User: How does a nanobody hold a site made of small side chains and exposed backbone, bordered by both acidic and basic residues? The target is an F-box domain-containing protein from Sordariomycetes.

Target sequence: MASPRCFFLDLPCEIRLDIYALLLLLHTPLDKVSPSSPQIRLHPAILSVNRQIHAEGMPILYGNNTFLAHAKLLASFPRLRPWYPPVRERSVLPRIRRFHIRLRLDCDLAFDAAAATAAFCGVDELVVEVWQAAFQSADHGALRVFEGVRDVKTVRVYGSITGFEDYVGWLEGVMRCDGEIEDGKDAGPVGTMPS

Starting nanobody: QVQLVESGGGLVQAGGSLRLSCAASRRIFSRFAVAWFRQAPGKEREFVAKINWIDDDITYGDSVKGRFTISRDNAEYLVYLQMDSLKPEDTAVYYCAAVYARFDSDDAEDYRYWGQGTQVTVSS

Predicted complex (target, then binder):
Amino acid sequence: MASPRCFFLDLPCEIRLDIYALLLLLHTPLDKVSPSSPQIRLHPAILSVNRQIHAEGMPILYGNNTFLAHAKLLASFPRLRPWYPPVRERSVLPRIRRFHIRLRLDCDLAFDAAAATAAFCGVDELVVEVWQAAFQSADHGALRVFEGVRDVKTVRVYGSITGFEDYVGWLEGVMRCDGEIEDGKDAGPVGTMPS
Amino acid sequence: QVQLVESGGGLVQAGGSLRLSCAASRRIFSRFAVAWFRQAPGKEREFVAKINWIDDDITYGDSVKGRFTISRDNAEYLVYLQMDSLKPEDTAVYYCAAVYARFDSDDAEDYRYWGQGTQVTVSS
Repeated sequence: MASPRCFFLDLPCEIRLDIYALLLLLHTPLDKVSPSSPQIRLHPAILSVNRQIHAEGMPILYGNNTFLAHAKLLASFPRLRPWYPPVRERSVLPRIRRFHIRLRLDCDLAFDAAAATAAFCGVDELVVEVWQAAFQSADHGALRVFEGVRDVKTVRVYGSITGFEDYVGWLEGVMRCDGEIEDGKDAGPVGTMPS
Repeated sequence: QVQLVESGGGLVQAGGSLRLSCAASRRIFSRFAVAWFRQAPGKEREFVAKINWIDDDITYGDSVKGRFTISRDNAEYLVYLQMDSLKPEDTAVYYCAAVYARFDSDDAEDYRYWGQGTQVTVSS
């Protein structure tokens, strides 16, 4: 009589998406992860089952997870966790829409403003975690590389920002703005406004 | 309100050439990939060519490869489409579109900014 069939595809789309989220999303924020205490196992093998499941699941895995950006190569060498291999496939990299980057403020950065603009304009999330080795040894200067970034839906800059919180607030606002500001004519940062 | 503006369309005989230009109302192209699409009456939009401004990476649609050339002018923030060896099948409204460079694509659905279009008519 009737042979077995894949009942998963008979489920409503919203139920399938919930199942993909259980299998393909990692919920622990990148600033709280530990290799000694993994919280949930990623199950990407489901993406190999058939074309429909692959098409439905790929946006979950690559679009809804936050990836750690590389300290020099930024969005071209992202990792889902520090101990996972980086994503290198060029056809996959544009699917990644959420980034977390760690910066040390009291060192020269390995990238410039053009690289940051190319990497992060139009992404769904950019989290910039800043730190420094010596308390209050750095100003906001390193963060200026992000002043050309635009159209980021969710932006958060946090960490060692004592003394330039107003600049950070301004920078977060600029990065959420549409890309209508002309090249070479950026809005002034809060730190350059009259007192 | 960023607007893209195409120019250079018109009527030309088969075998002829036209050069289309695309400009933004603001000089914003350095963040973007810029593409040309075309649409003939009663048909869906077709990918023609794209250029990624940041790394100058270029891609052509199969139906125009070897006949069309996309290029840019960094000083004037313009994108050009040089169309040579035109055929009646190239008759369409040609659109300039832009999307952030990281997300460049052959799919019209991925593009954020669009021009109004310019008519190209190739007579036999």

Model: It has to match shape and replace the hydrogen bonds that buried polar groups lose with water. All structures and binding outcomes here come from evaluating computed models, not from measurement. Numbering is sequential along each chain, not an antibody scheme.

Initially, the binder's CDR1 loop meets the target's acidic stretch around E180 and D183, CDR2 touches the target's helix at A118, and CDR3 spans target residues from L93 to G122 and D151.

User: True or false: compared with the starting design, R27→K + Y100→L + F103→E changes binding very little.

Model: False; predicted binding deteriorates sharply. Binder R27 makes a backbone hydrogen bond with target D183, while the Y100 and F103 rings flank target G122. The candidate cannot be placed reliably, perhaps because both rings disappear. The start remains the working design.

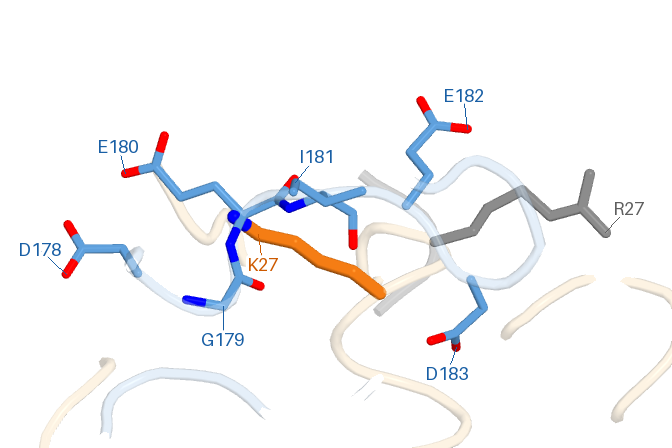
R27→K overlaid on the earlier pose near target D178 to D183, with the old side chain gray, the new orange and target residues blue. Only one of the repeated predictions is pictured each time, with dashes for its possible hydrogen bonds; a bond that most other predictions lack is treated as absent in the text.

User: Label I28→L + F29→Y + Y100→P as gain, loss or neutral for binding.

Model: A large predicted loss, with no dependable binding geometry. Binder I28 and F29 only graze the target, whereas Y100 rests against target C121, G122 and D151. Proline removes that aromatic surface and constrains CDR3, making it the likeliest cause.

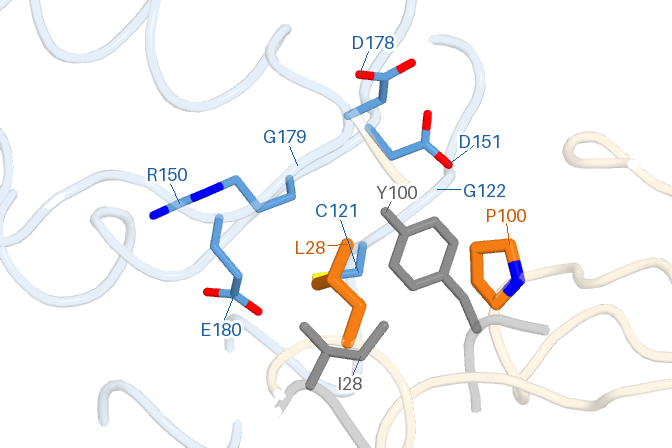
Y100→P and I28→L near target C121, G122, D151 and G179.

User: Would S30→N + A33→I + F103→W tighten or loosen the grip?

Model: Tighten it, the predictions say. Binder W103 keeps phenylalanine's contacts with target R97, G122 and V123 and adds a hydrogen bond to the P94 backbone, plausibly through its ring NH. Binder N30 gives up serine's bonds to target D183, and position 33 has no stable contact either way.

Elsewhere, binder R27, W53 and A101 gain contacts with target D178, T117 and A118, respectively. Tryptophan is an appealing explanation, but its effect is not isolated. All three changes enter the working design.

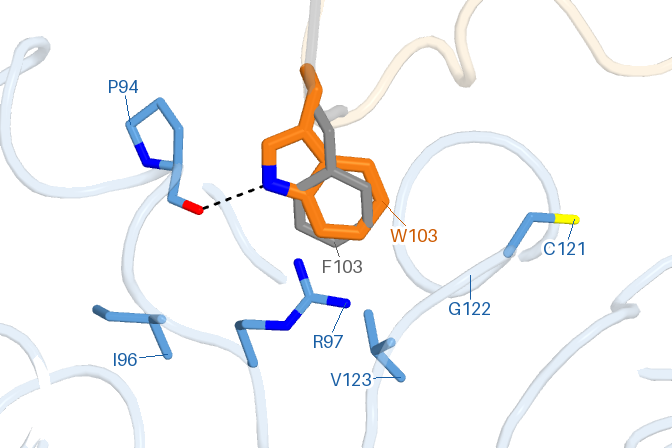
F103→W beside target P94, R97, G122 and V123.

User: If R27→P + R102→L were made, would binding suffer?

Model: Yes, severely in the prediction, and no credible complex emerges. Binder R27 forms a salt bridge with target D178, and R102 in CDR3 hydrogen-bonds to the backbone of target L93 and I96. Neither new side chain offers charge or hydrogen-bond donors.

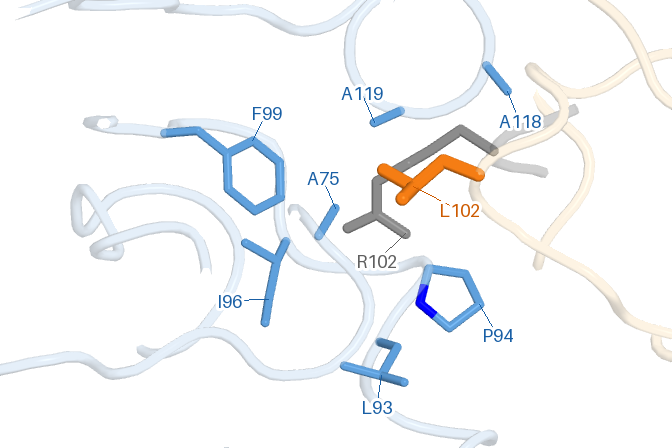
R102→L among target A75, L93, I96 and F99.

User: True or false: R27→N + R31→G + Y100→R makes little difference to binding.

Model: False; computed binding falls steeply, leaving the placement uncertain. Glycine strips away the binder's R31 side chain, which lies along target T117, C121 and R150. Arginine at 100 could in principle pair with target D151, but that possibility does not rescue this combination.

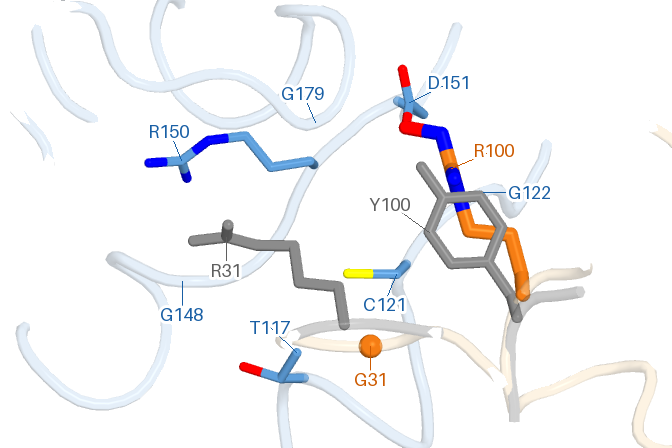
Y100→R and R31→G near target T117, C121, R150 and D151.

User: Is W53→L + R112→A a gain, a loss or neutral?

Model: A predicted gain. Binder position 53 in CDR2 loses its contact with target T117, and position 112 in CDR3 loses salt bridges to target D151 and D178. Binder R31 also sits less closely against target G148.

In exchange, binder I54 reaches target T117, and binder R102 makes a backbone-to-backbone hydrogen bond with target A118. Smaller side chains may let the loops settle against the helix, though neither change can be credited alone. Both join the working design.

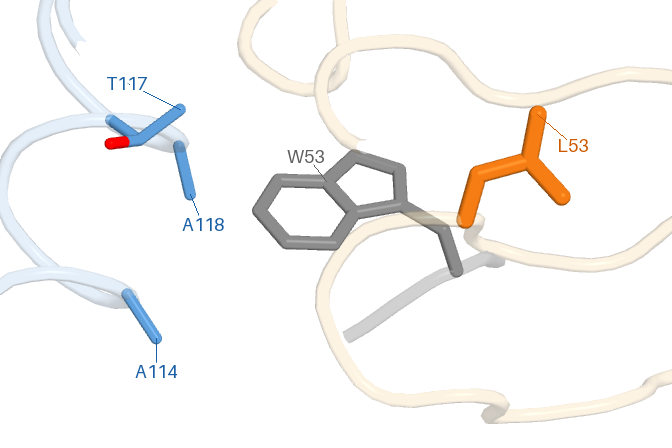
W53→L beside target A114, T117 and A118.

User: Would R26→K + I54→L + Y100→S tighten or loosen the hold?

Model: Loosen it greatly, by prediction, with no trustworthy arrangement. Binder R26 only brushes target E180, but I54 fits against the target's A114, T117 and A118. Leucine branches differently, and serine is probably too short to reproduce Y100's hydrogen bond to target D151.

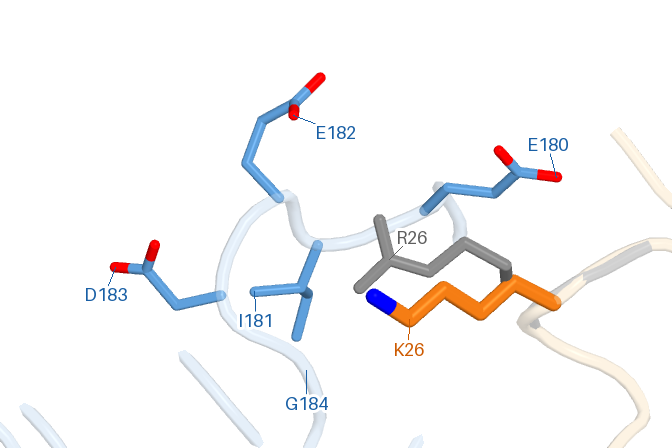
R26→K overlaid on the earlier pose near target E180 to G184.

User: Would binding suffer with F29→M + R31→S + I54→P?

Model: Yes, it is expected to suffer badly, and the binder finds no convincing position. Binder F29 has no lasting contact to lose. More likely, serine cannot match R31's reach to the backbone of target G148, and proline disturbs CDR2 where it meets the helix.

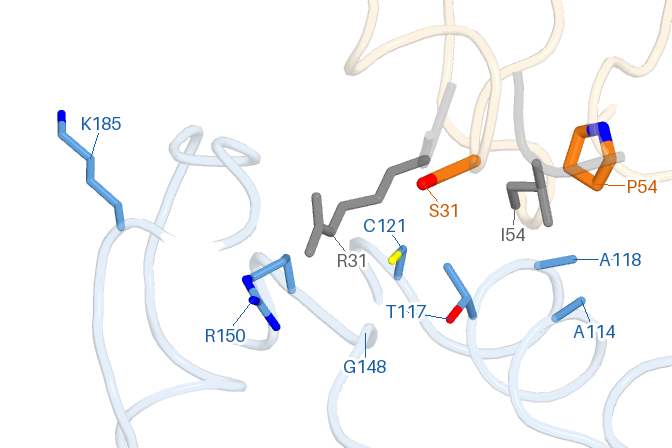
R31→S and I54→P near target A114, T117, A118 and G148.

User: True or false: Y100→F + R102→Y leaves binding about the same.

Model: False; modelled binding is far weaker, without a reliable structure. Phenylalanine lacks the hydroxyl suited to target D151, and a rigid tyrosine is unlikely to reproduce arginine's bonds to the backbone of target L93 and I96. Either change could be responsible.

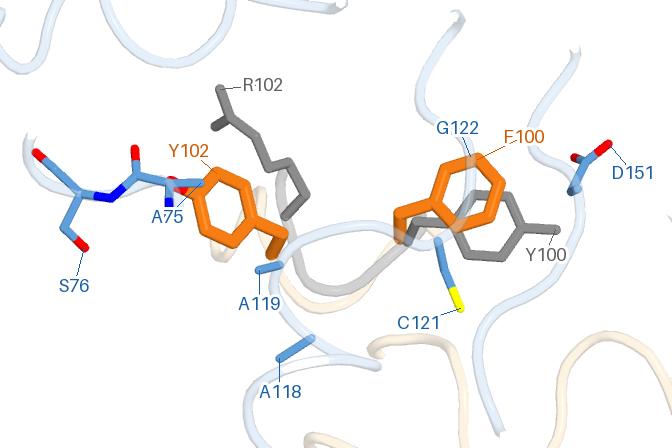
R102→Y and Y100→F overlaid on the earlier pose near target A75, A119, C121 and D151.

User: How would you label I54→V + R102→P: gain, loss or neutral?

Model: Loss, predicted to be large, with the docking unresolved. Valine merely trims the binder's contact with the helix. Proline looks more disruptive, removing both arginine's side chain and the backbone NH at a position whose backbone bonds to target A118.

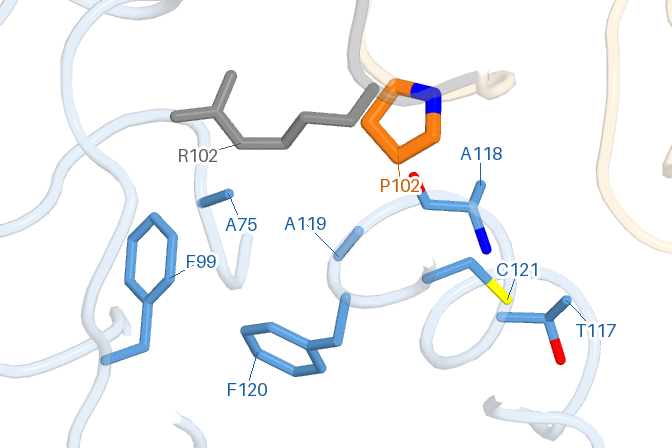
R102→P overlaid on the earlier pose near target A75, F99, A118 and A119.

User: Does R26→K + R27→H + R31→N tighten or loosen the grip?

Model: It loosens the predicted grip drastically, and no clear binding mode remains. Binder R26 is peripheral, but R27 and R31 hydrogen-bond to the backbone of target D178 and G148, respectively. Histidine and asparagine are polar too, yet may lack the reach or charge.

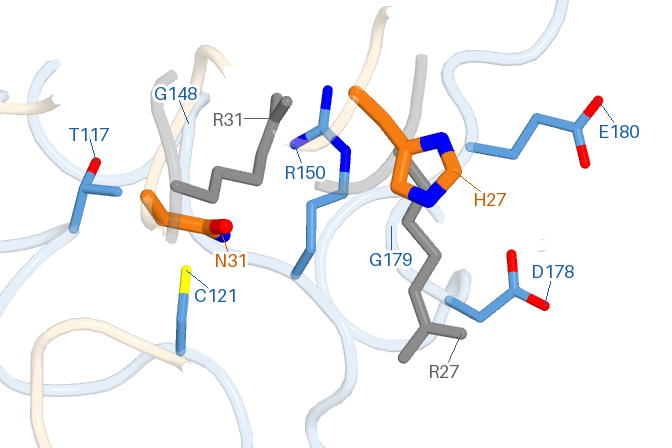
R31→N and R27→H near target C121, G148, D178 and G179.

User: If N30→S + Y100→W + R102→K were made, would binding suffer?

Model: Yes, computed binding suffers heavily, with no settled placement. Binder N30 only skims target T117. Tryptophan may fit poorly in tyrosine's place by target C121 and G122, while lysine keeps the charge but lacks arginine's broad, flat array of donors for backbone carbonyls.

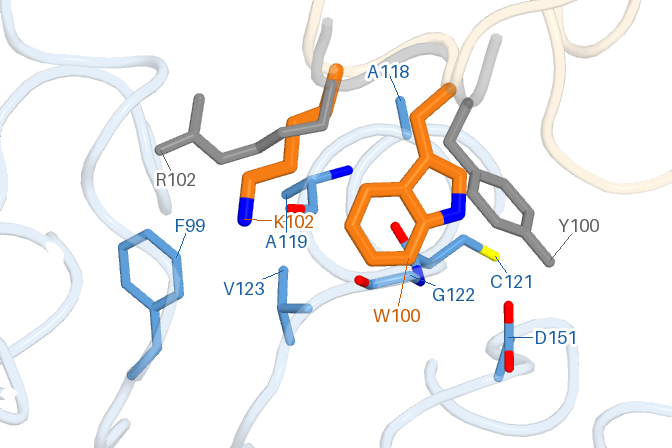
R102→K and Y100→W overlaid on the earlier pose near target F99, A119, G122 and D151.

User: True or false: N30→R + A101→Y + W103→F hardly affects binding.

Model: False; predicted binding deteriorates greatly. Binder R30 gains a salt bridge to target D183, and binder Y113 a hydrogen bond to target D151. However, F103 loses the bond to target P94, and Y101 loses alanine's contact with target A118.

Binder I54 also leaves target A114 and T117, and binder R31 no longer leans on target R150. The new polar contacts apparently cannot repay a poorer central fit.

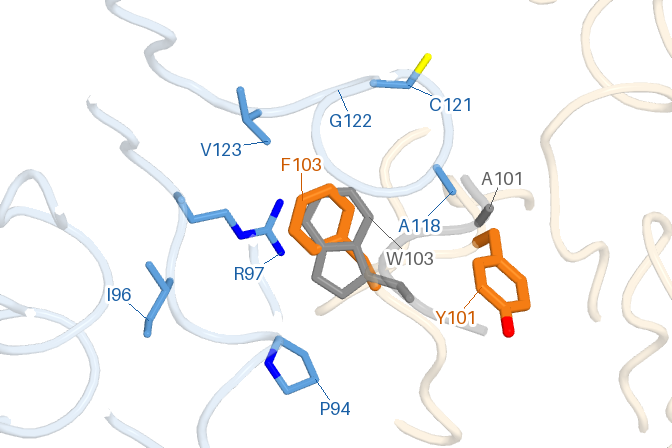
W103→F and A101→Y near target P94, R97, A118 and V123.

User: Gain, loss or neutral for R26→F + R31→L?

Model: A large computed loss, with no well-defined complex. Binder R26 hardly meets the target, so suspicion falls on R31. Leucine offers hydrocarbon surface, but its side chain cannot hydrogen-bond to target G148.

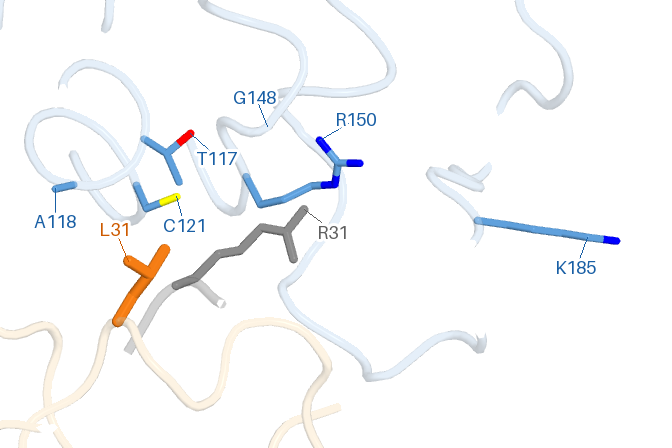
R31→L beside target T117, C121, G148 and R150.

User: Would R31→I + A101→I tighten or loosen binding?

Model: Loosen it substantially, in the model. Binder I31 still lies against target T117, C121 and R150 but loses the G148 hydrogen bond. Binder I101 still touches target A118, yet neighbouring R102 loses its bond to that residue and its contact with target A75. Binder I54 also leaves target A114. Extra bulk at 101 may push the loops outward.

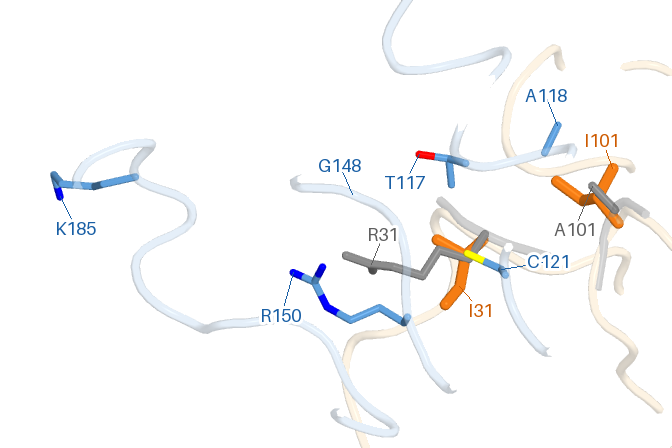
R31→I and A101→I near target T117, A118, C121 and G148.

User: Would binding suffer under R26→L + F29→E + R31→K?

Model: Yes, predicted binding suffers, though less drastically. Binder position 26 stays marginal, and 29 still makes no stable contact. K31 keeps touching target C121 and gains a salt bridge with target D151, but gives up the target's T117, R150 and G148. Charge seems only a partial substitute for arginine's shape and bonding.

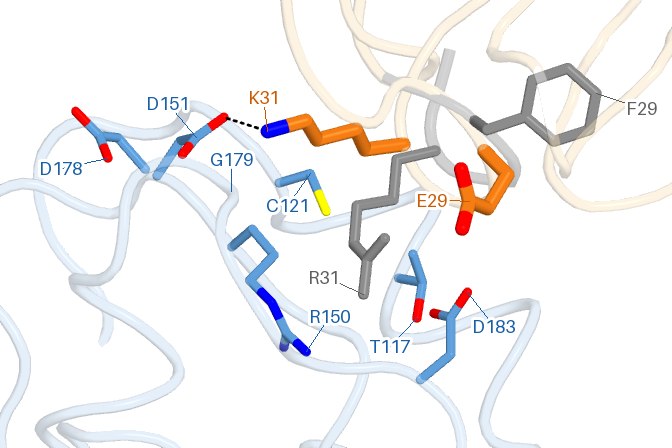
R31→K and F29→E near target T117, C121, R150 and D151.

User: True or false: against the working design, R27→K + R102→Q changes binding very little.

Model: False; expected binding drops sharply, and the binder's position is uncertain. Lysine may not preserve R27's bond to target D178. Glutamine can donate hydrogen bonds, but it is shorter than arginine and neutral, so it probably serves the backbone of target L93 and I96 poorly.

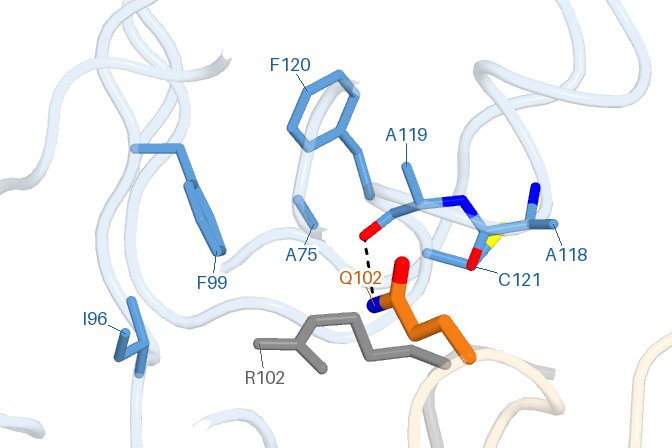
R102→Q among target A75, I96, F99 and A119.

User: Label R26→S + R27→P + Y100→R as gain, loss or neutral.

Model: A large predicted loss, again without a dependable complex. Binder R26 has little contact to lose, but proline may distort CDR1 beside target D178 and G179. Arginine also removes the ring that covers target C121 and G122.

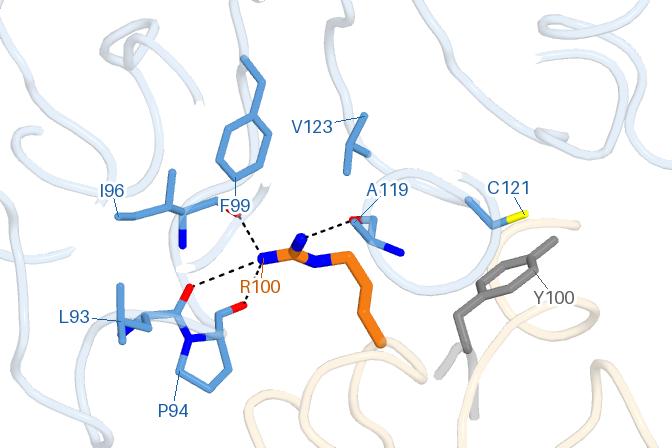
Y100→R with target L93, I96, F99, C121 and V123.

User: Which design comes out best overall?

Model: The working design carrying S30→N + A33→I + W53→L + F103→W + R112→A. It is predicted to bind far better than the start, with moderate confidence in its modelled interface.

Final sequence: QVQLVESGGGLVQAGGSLRLSCAASRRIFNRFIVAWFRQAPGKEREFVAKINLIDDDITYGDSVKGRFTISRDNAEYLVYLQMDSLKPEDTAVYYCAAVYARWDSDDAEDYAYWGQGTQVTVSS

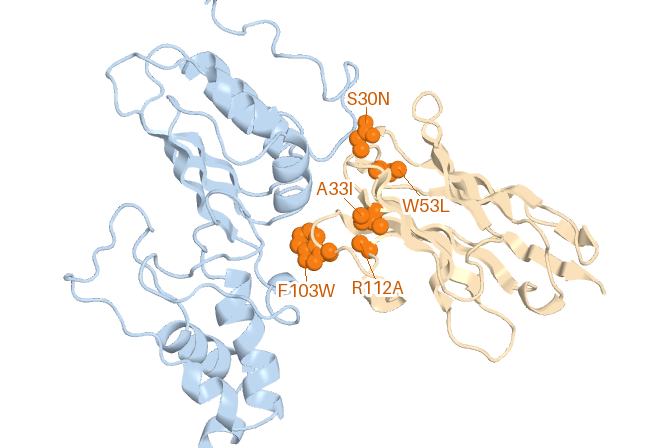
The whole final complex, with the target pale blue, the binder pale orange and side chains that differ from the start as orange spheres.

User: What does this target want from a binder?

Model: The predictions favor hydrogen bonds to its exposed backbone, combined with a close fit over its small residues. Because every candidate combines changes, each position's role is an inference.

In CDR3, they favor tyrosine at 100 to cover target C121 and G122 and bond to D151, and a small alanine at 101 against target A118. Arginine at 102 suits the backbone of target L93 and I96, and tryptophan at 103 adds a donor for target P94.

In CDR1, they favor arginine at 31, reaching target G148 despite the like charge of target R150 nearby. Binder R27 near target D178 and I54 against the helix look useful too, though they only ever change alongside position 31, 100 or 102. Smaller side chains at binder positions 53 and 112 are favored as a pair.

The predictions argue against replacing binder R31, Y100 or R102, even with similar residues, against bulk at 101, and against trading backbone hydrogen bonds and close fit for extra salt bridges.